Researcher: The target is a putative glutathione-dependent formaldehyde-activating enzyme from Alphaproteobacteria: MTKLTGQCLCGEISFDADGDVPVMANCHCTACRQSTGSAFATLMFMKQTDVNVTGTPKTYQHSSDTGNTMTKSFCGTCGTPMFTQNSAREGMLGLRAGLINEHQEFTPKVNVYTSSKMQATVLDDALPAFEKMPG

The starting design is a 63-residue minibinder: MEMLEITYRDDESGRFVIIDATVRDDDGKVWTEEMRMRKGLVTYDRPQEIFDLMVGVAALFRN

Computed backbone of the complex, before any changes:
């Protein structure tokens, strides 16, 4: 069981969560790079029922290459990207790990979608890496 | 999901192991998942744990 908190830059949207964190990952896919404006996104997935969100994020939906609906949640005031959801995995909420106040307690366990990483990005080679996801 | 085969090969540098898992899904489709790890981190005697990691990562992060 893991207890964590976080908030957007302006503080209007916050979360507190208590539950299992099965995997934290660094995702290098193009959508993650575009939705954050960063070299990669660090994501922590939790059951949505374990996460209490205060405030109302704005959302943007888009289709994945496999036809799933992806929902990106962000603060409409300060623009902070906060959550991601995938229609293929109902009930799971992806948290942007950079927002977590208890960050010392967590480390990424894998690198995913490294086939689309920025060329300049140097991977932590102590982590397993997936170039692409099958399917 | 059913693990049909798991194989291990060194990459060109000799510092990493490339792990290929061949999977049959519930629809009978066969595909291969590939993961790389530093050589000293592979638990060769626990292939089901490696497979479960590969499948679990795909389940959460496949777009």
């Amino acid at each position: 069981m893991t207890k964590l908190t976080g908030q957007c830059l302006c503080g209007e949207i916050s979360f507190d969560a208590d539950g299992d964190v099965p995997v934290m990952a660094n995702c290098h896919c193009t959508a993650c790079r575009q939705s954050t404006g960063s070299a990669f996104a660090t994501l922590m997935f939790m059951k949505q029922t374990d996460v209490n969100v205060t405030g109302t994020p704005k959302t943007y939906q888009h289709s994945s290459d496999t036809g799933n609906t992806m929902t990106k949640s962000f603060c409409g005031t300060c623009g902070t990207p906060m959550f991601t959801q995938n229609s293929a995995r109902e009930g799971m909420l992806g948290l942007r790990a950079g927002l977590i106040n208890e960050h010392q307690e967590f480390t990424p366990k894998v690198n995913v979608y490294t086939s689309s990483k920025m060329q300049a990005t140097v991977l932590d080679d102590a982590l397993p890496a997936f170039e692409k996801m099958p399917g | 999901m059913e693990m049909l085969e798991i194989t291990y090969r060194d990459d060109e540098s000799g510092r990493f192991v490339i792990i290929d898992a061949t999977v049959r899904d519930d629809d009978g489709k066969v595909w291969t998942e590939e993961m790389r790890m530093r050589k000293g981190l592979v638990t060769y005697d626990r292939p089901q744990e490696i497979f479960d990691l590969m499948v679990g990562v795909a389940a959460l992060f496949r777009n």

Where do they meet?

Modeller: Every structure and outcome here is a computed prediction, with nothing measured. The binder's third strand runs along the target's loop from Asp125 to Pro134. Its helix ends with Leu60 and Phe61 on a hydrophobic patch around target Val23 and Phe45, and its tail reaches target Arg89 and Tyr113. Each step is compared with the best binder so far, the reference.

Researcher: Tell me if alanine in place of Glu33 compromises binding.

Modeller: It doesn't; predicted binding strengthens greatly, making this the reference. Glu33 lies against target Phe130 and Pro134, while alanine keeps only the proline contact. The likely benefit is removing a charge from nonpolar surroundings.

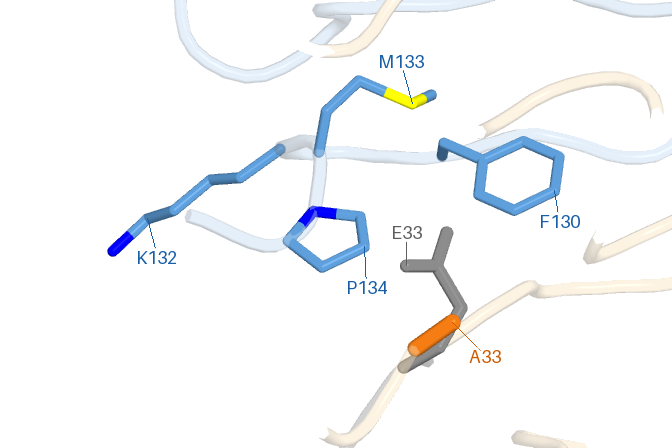
Alanine (orange) in place of Glu33 (gray), with target Phe130 and Pro134 (blue). Throughout, dashed lines are the polar contacts of just the one model drawn; some don't hold up in repeat predictions, and the text doesn't count them.

Researcher: Would tyrosine in place of Arg62 and histidine in place of Asn63 be worth keeping?

Modeller: No, predicted binding declines. In the tail, position 62 loses its backbone hydrogen bond to target Asn86, and position 63 loses those to target Ser64, Thr66 and Asn68, along with its contact with Tyr113. Either substitution could be responsible.

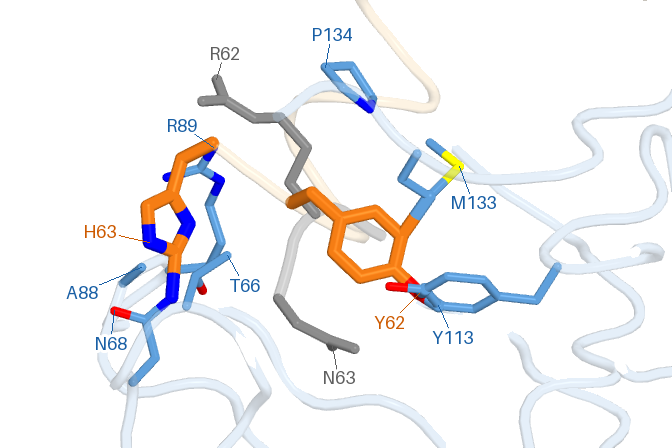
Tyrosine and histidine in place of Arg62 and Asn63, with target Thr66, Arg89 and Tyr113, the old binder overlaid on the new pose.

Researcher: Tighter or looser with arginine in place of Glu34?

Modeller: Tighter, as modelled, so it is kept. Both residues only graze target Ala129 and Phe130 from the third strand, and arginine also brushes Lys132. Reversing the charge may suit the target's nearby Glu131.

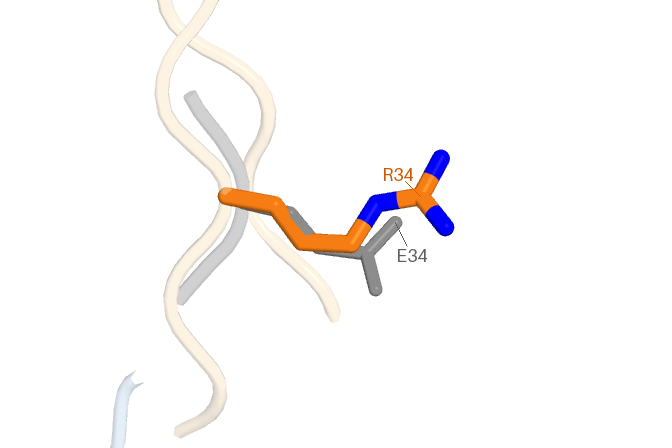
Arginine in place of Glu34, with no target residue close enough to draw.

Researcher: Tell me if lysine in place of Arg38 and glutamate in place of Gly56 compromise binding.

Modeller: Yes, predicted binding suffers, and the pair is dropped. Lys38 gains a salt bridge to target Asp125, and Glu56 one to target Lys109. However, binder Phe61 loses contact with target Cys27 and Met133, which may outweigh the new charge pairs.

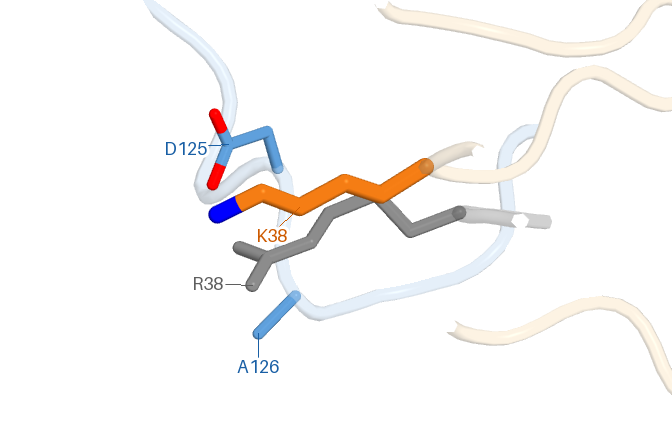
Lysine in place of Arg38, with target Asp125 and Ala126.

Researcher: Would leucine in place of Phe51, with glutamate in place of Gly56, be worth adopting?

Modeller: Yes, computed binding improves, and both helix substitutions stay. Glu56 rests against target Val23, which glycine hardly reaches, while position 51 has no lasting target contact either way. Binder Thr32 also gains a hydrogen bond to target Lys132. Neither substitution can take sole credit.

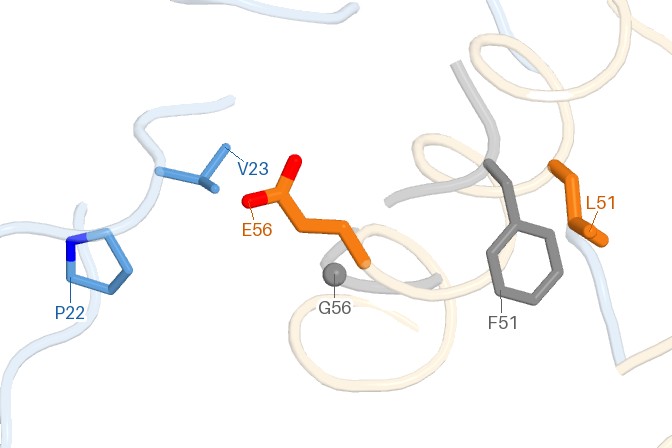
Leucine and glutamate in place of Phe51 and Gly56, with target Pro22 and Val23.

Researcher: Tighter or looser with asparagine in place of Asp20?

Modeller: Looser in the prediction, so Asp20 stays. Neither residue engages the target from the second strand. The effect seems indirect: binder Thr32 and Arg34 lose hydrogen bonds to target Lys132 and Glu131.

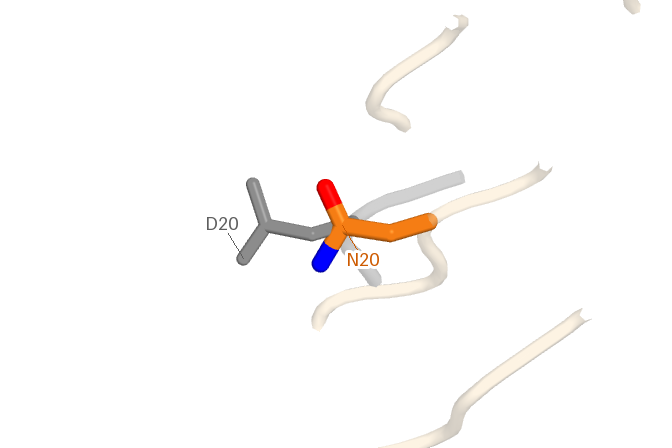
Asparagine in place of Asp20, with no target residue nearby.

Researcher: Does lysine in place of Arg38, alone, compromise binding?

Modeller: No, predicted binding is about the same, and the reference stands. Both side chains form a salt bridge with target Asp125, so either positive charge appears to serve.

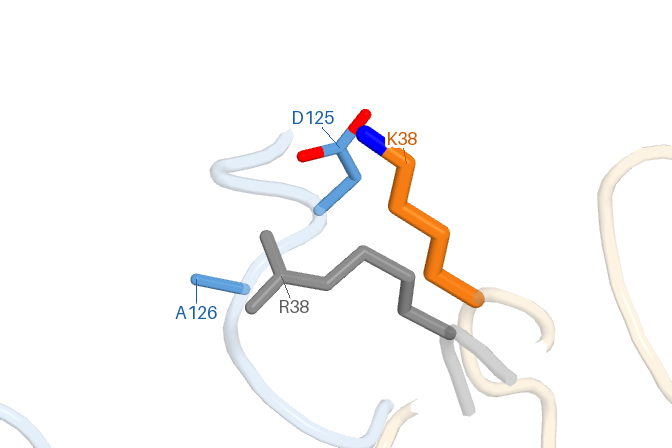
Lysine in place of Arg38, beside target Asp125 and Ala126.

Researcher: Would valine in place of Thr22 be worth keeping?

Modeller: Not especially; modelled binding barely changes, so it is left out. Neither residue makes a stable target contact from this second-strand position.

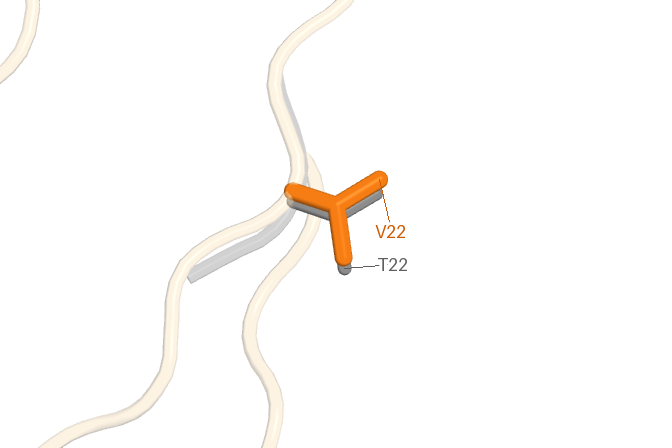
Valine in place of binder Thr22, with no target residue in view.

Researcher: Tighter or looser with asparagine in place of Arg38 and glutamate in place of Arg62?

Modeller: Looser, by prediction, so neither is kept. Neutral Asn38 gives up the salt bridge to target Asp125. Position 62 loses its backbone hydrogen bonds to target Asn86 and Arg89, even though glutamate might seem a natural partner for that arginine. Both losses could matter.

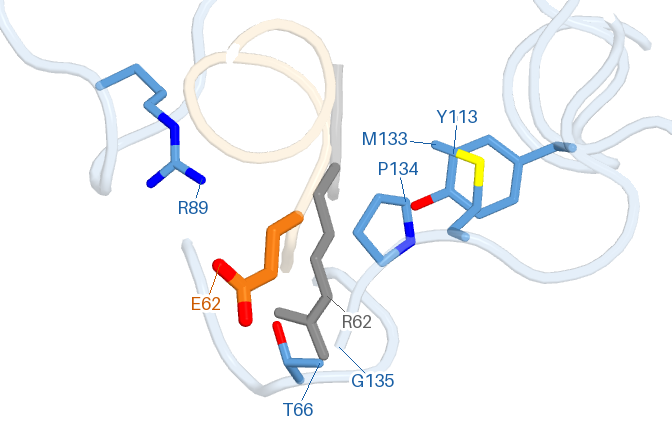
Glutamate in place of Arg62, with target Thr66, Arg89 and Gly135.

Researcher: Tell me if valine in place of Leu41 and tyrosine in place of Val57 compromise binding.

Modeller: Yes, predicted binding falls sharply, and the reference holds. Loop position 41 still touches target Ala126. In the helix, Val57 nestles among target Val110, Phe130, Met133 and Pro134; tyrosine retains only Val110 and reaches target Val23 and Ala25. The ring may fit poorly in this arrangement, though its effect is not isolated.

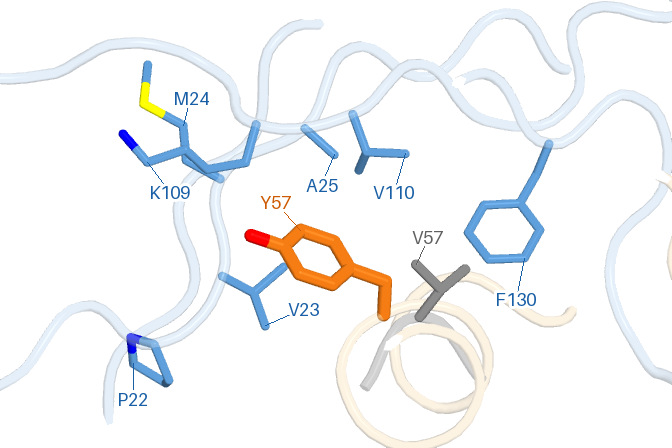
Tyrosine in place of Val57, with target Val23, Ala25, Val110 and Phe130.

Researcher: Would tyrosine in place of Arg34 and valine in place of Leu60 be worth adopting?

Modeller: No, computed binding declines steeply. Arg34 makes backbone hydrogen bonds with target Glu131 and Lys132, and tyrosine keeps only the first. Val60 still meets target Val23 and adds target Phe45, but loses the backbone bond to Arg89. Either region could account for the decline.

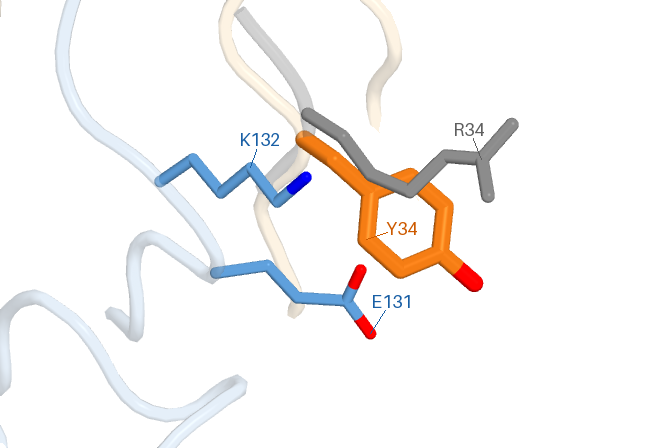
Tyrosine in place of Arg34, with target Glu131 and Lys132.

Researcher: Tighter or looser with lysine in place of Arg38, alanine in place of Pro47, tyrosine in place of Val57 and aspartate in place of Ala59?

Modeller: Tighter, as predicted, and all four enter the reference. The binder shifts on the target, with Tyr57 leaving valine's site for target Pro22, Val23 and Arg89. Where Ala59 only skims that arginine, Asp59 forms a salt bridge, plus a backbone hydrogen bond to target Asn86. Lys38 touches target Asp125 without the former salt bridge, and position 47 stays off the interface. The shift may be what accommodates tyrosine here.

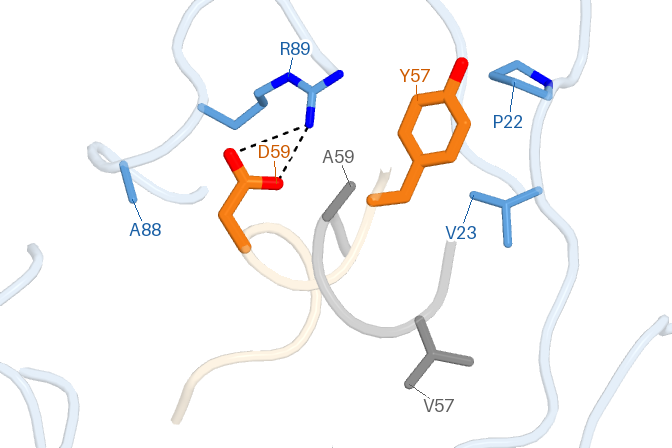
Tyrosine and aspartate in place of Val57 and Ala59, with target Pro22, Val23 and Arg89, the old binder overlaid on the new pose.

Researcher: Do asparagine in place of Asp20 and arginine in place of Lys29 compromise binding?

Modeller: No, predicted binding holds level, and the reference is unchanged. Position 20 remains away from the target, and Arg29 gains only a glancing contact with target Gly135. Asparagine's earlier cost may depend on the surrounding design.

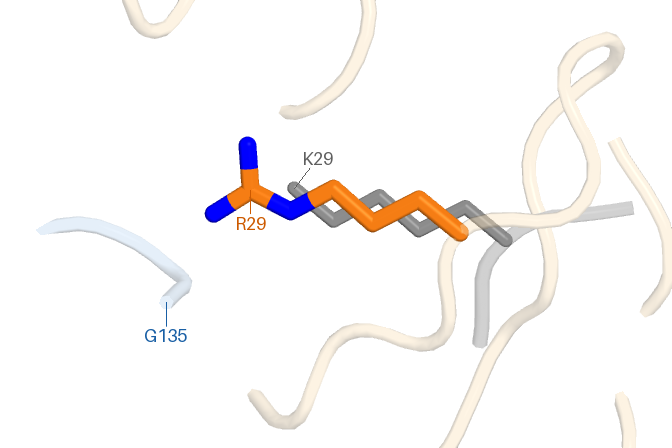
Arginine in place of binder Lys29, with target Gly135.

Researcher: Would threonine in place of Ser13 be worth keeping?

Modeller: Not especially; expected binding hardly moves, so serine stays. This loop position has no steady partner on the target with either residue.

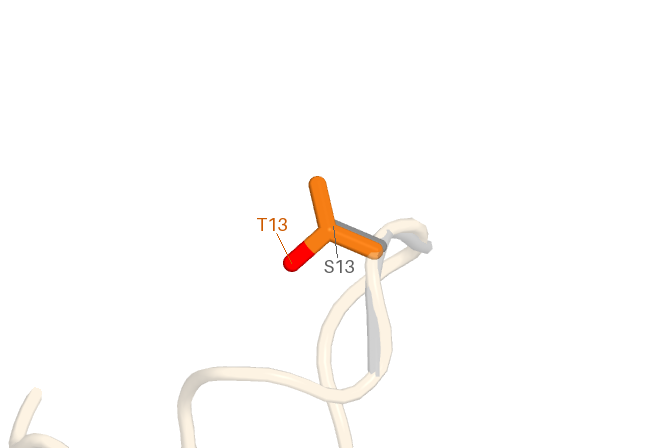
Threonine in place of Ser13, with no target residue nearby.

Researcher: Tighter or looser with valine in place of Thr22 and phenylalanine in place of Asp52?

Modeller: Tighter in the model, and both are carried forward. Neither position holds a target contact before or after. Elsewhere, binder Val55 gains contact with target Pro134, and Arg62 loses a backbone bond to target Asn86. The contacts do not readily explain the improvement.

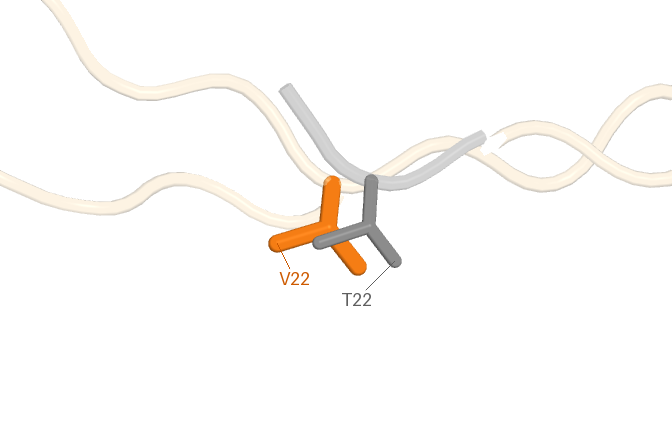
Valine in place of binder Thr22, with no target residue close enough to draw.

Researcher: Tell me if methionine in place of Arg36 compromises binding.

Modeller: No, predicted binding is intact but no better, so Arg36 stays. Both residues bond to target Ala129 backbone to backbone, which probably makes the side chain less important.

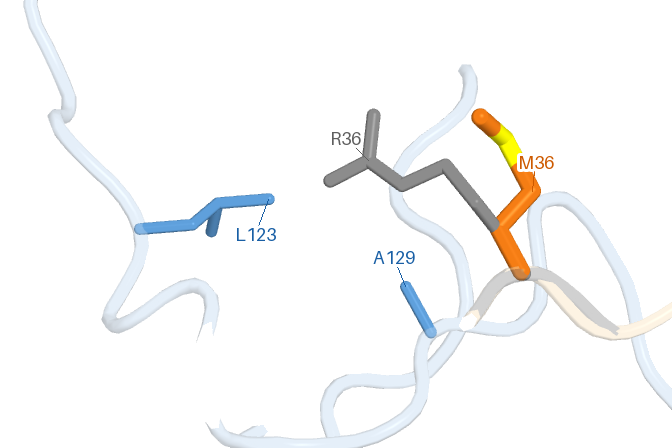
Methionine in place of Arg36, with target Leu123 and Ala129.

Researcher: Would glycine back in place of Glu56 be worth adopting?

Modeller: Not especially; computed binding barely changes, and Glu56 remains. The salt bridge to target Arg89 disappears while the backbone hydrogen bond survives, suggesting that this bridge adds little.

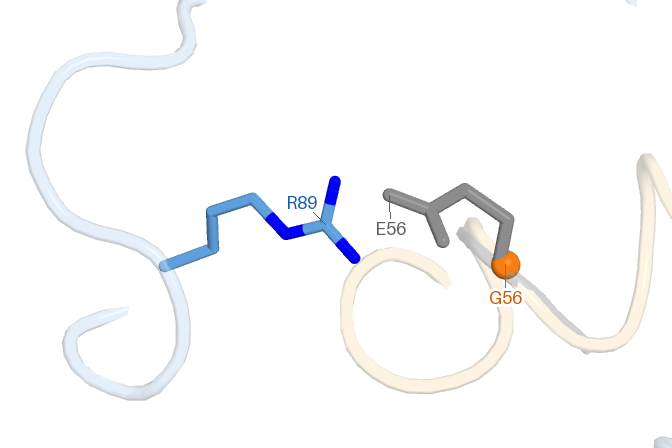
Glycine in place of Glu56, with target Arg89.

Researcher: Tighter or looser with tyrosine in place of both Leu41 and Arg46?

Modeller: Neither, really, in the prediction, so the reference stands. Tyr41 meets target Ala126 as leucine does. Tyr46 leans on target Pro128, which arginine only grazes, without evident benefit.

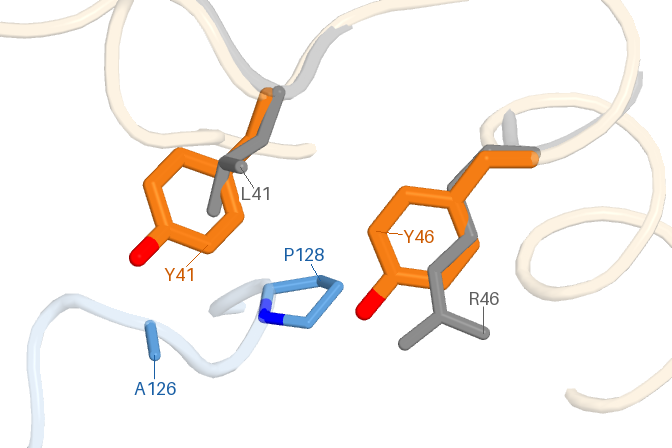
Tyrosines in place of Leu41 and Arg46, with target Ala126 and Pro128.

Researcher: Tell me if valine in place of Leu53 and isoleucine in place of Tyr57 compromise binding.

Modeller: Yes, modelled binding weakens, and both are dropped. Val53 loses leucine's contacts with target Val23 and Lys109. Ile57 keeps target Val23 but loses target Pro22 and Arg89. These smaller side chains probably cover the patch less well, and their branching is less suited to a helix.

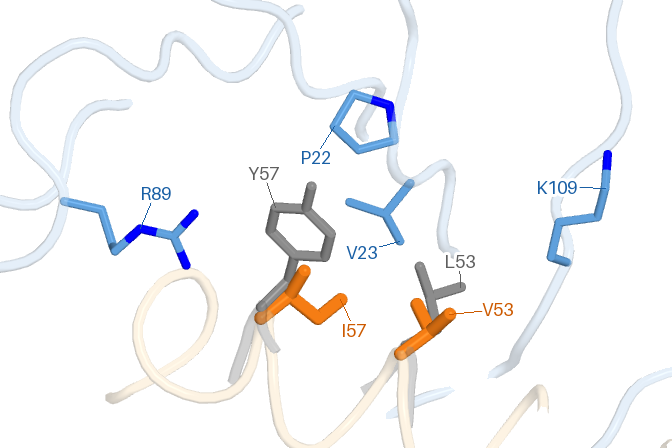
Valine and isoleucine in place of Leu53 and Tyr57, with target Pro22, Val23, Arg89 and Lys109.

Researcher: Which design comes out best overall?

Modeller: The reference formed by adding Val22 and Phe52: MEMLEITYRDDESGRFVIIDAVVRDDDGKVWTARMRMKKGLVTYDRAQEILFLMVEYADLFRN

It also carries Ala33, Arg34, Lys38, Ala47, Leu51, Glu56, Tyr57 and Asp59. It is predicted to bind far better than the start, with a confidently modelled interface.

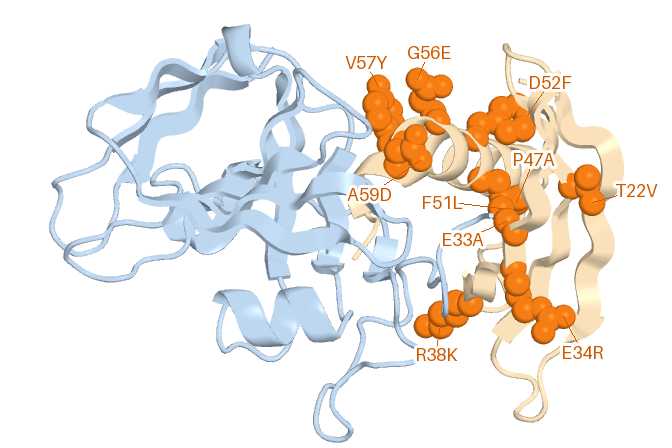
The final complex, with the target pale blue, the binder pale orange and the substituted side chains as orange spheres.

Researcher: What does this target want from a binder?

Modeller: Along the binder's third strand, the predictions favor a small nonpolar residue at 33 against target Pro134, the clearest single gain. They also favor arginine over glutamate at 34, a backbone bond from 36 to target Ala129, and a positive side chain at 38 near target Asp125.

On the helix, they favor substantial hydrophobic side chains: Ile50, Leu51 and Met54 around target Phe130, and Leu53, Tyr57, Leu60 and Phe61 across the patch containing target Val23 and Phe45. Tyr57 is favored only in the combination that shifts the pose and puts Asp59 near target Arg89.

The predictions argue against shrinking 53 and 57 together, and against combinations that disturb the backbone bonds at 34 and 60 or replace the tail's Arg62 and Asn63. An added salt bridge does not by itself promise better predicted binding, particularly when hydrophobic contacts are lost with it.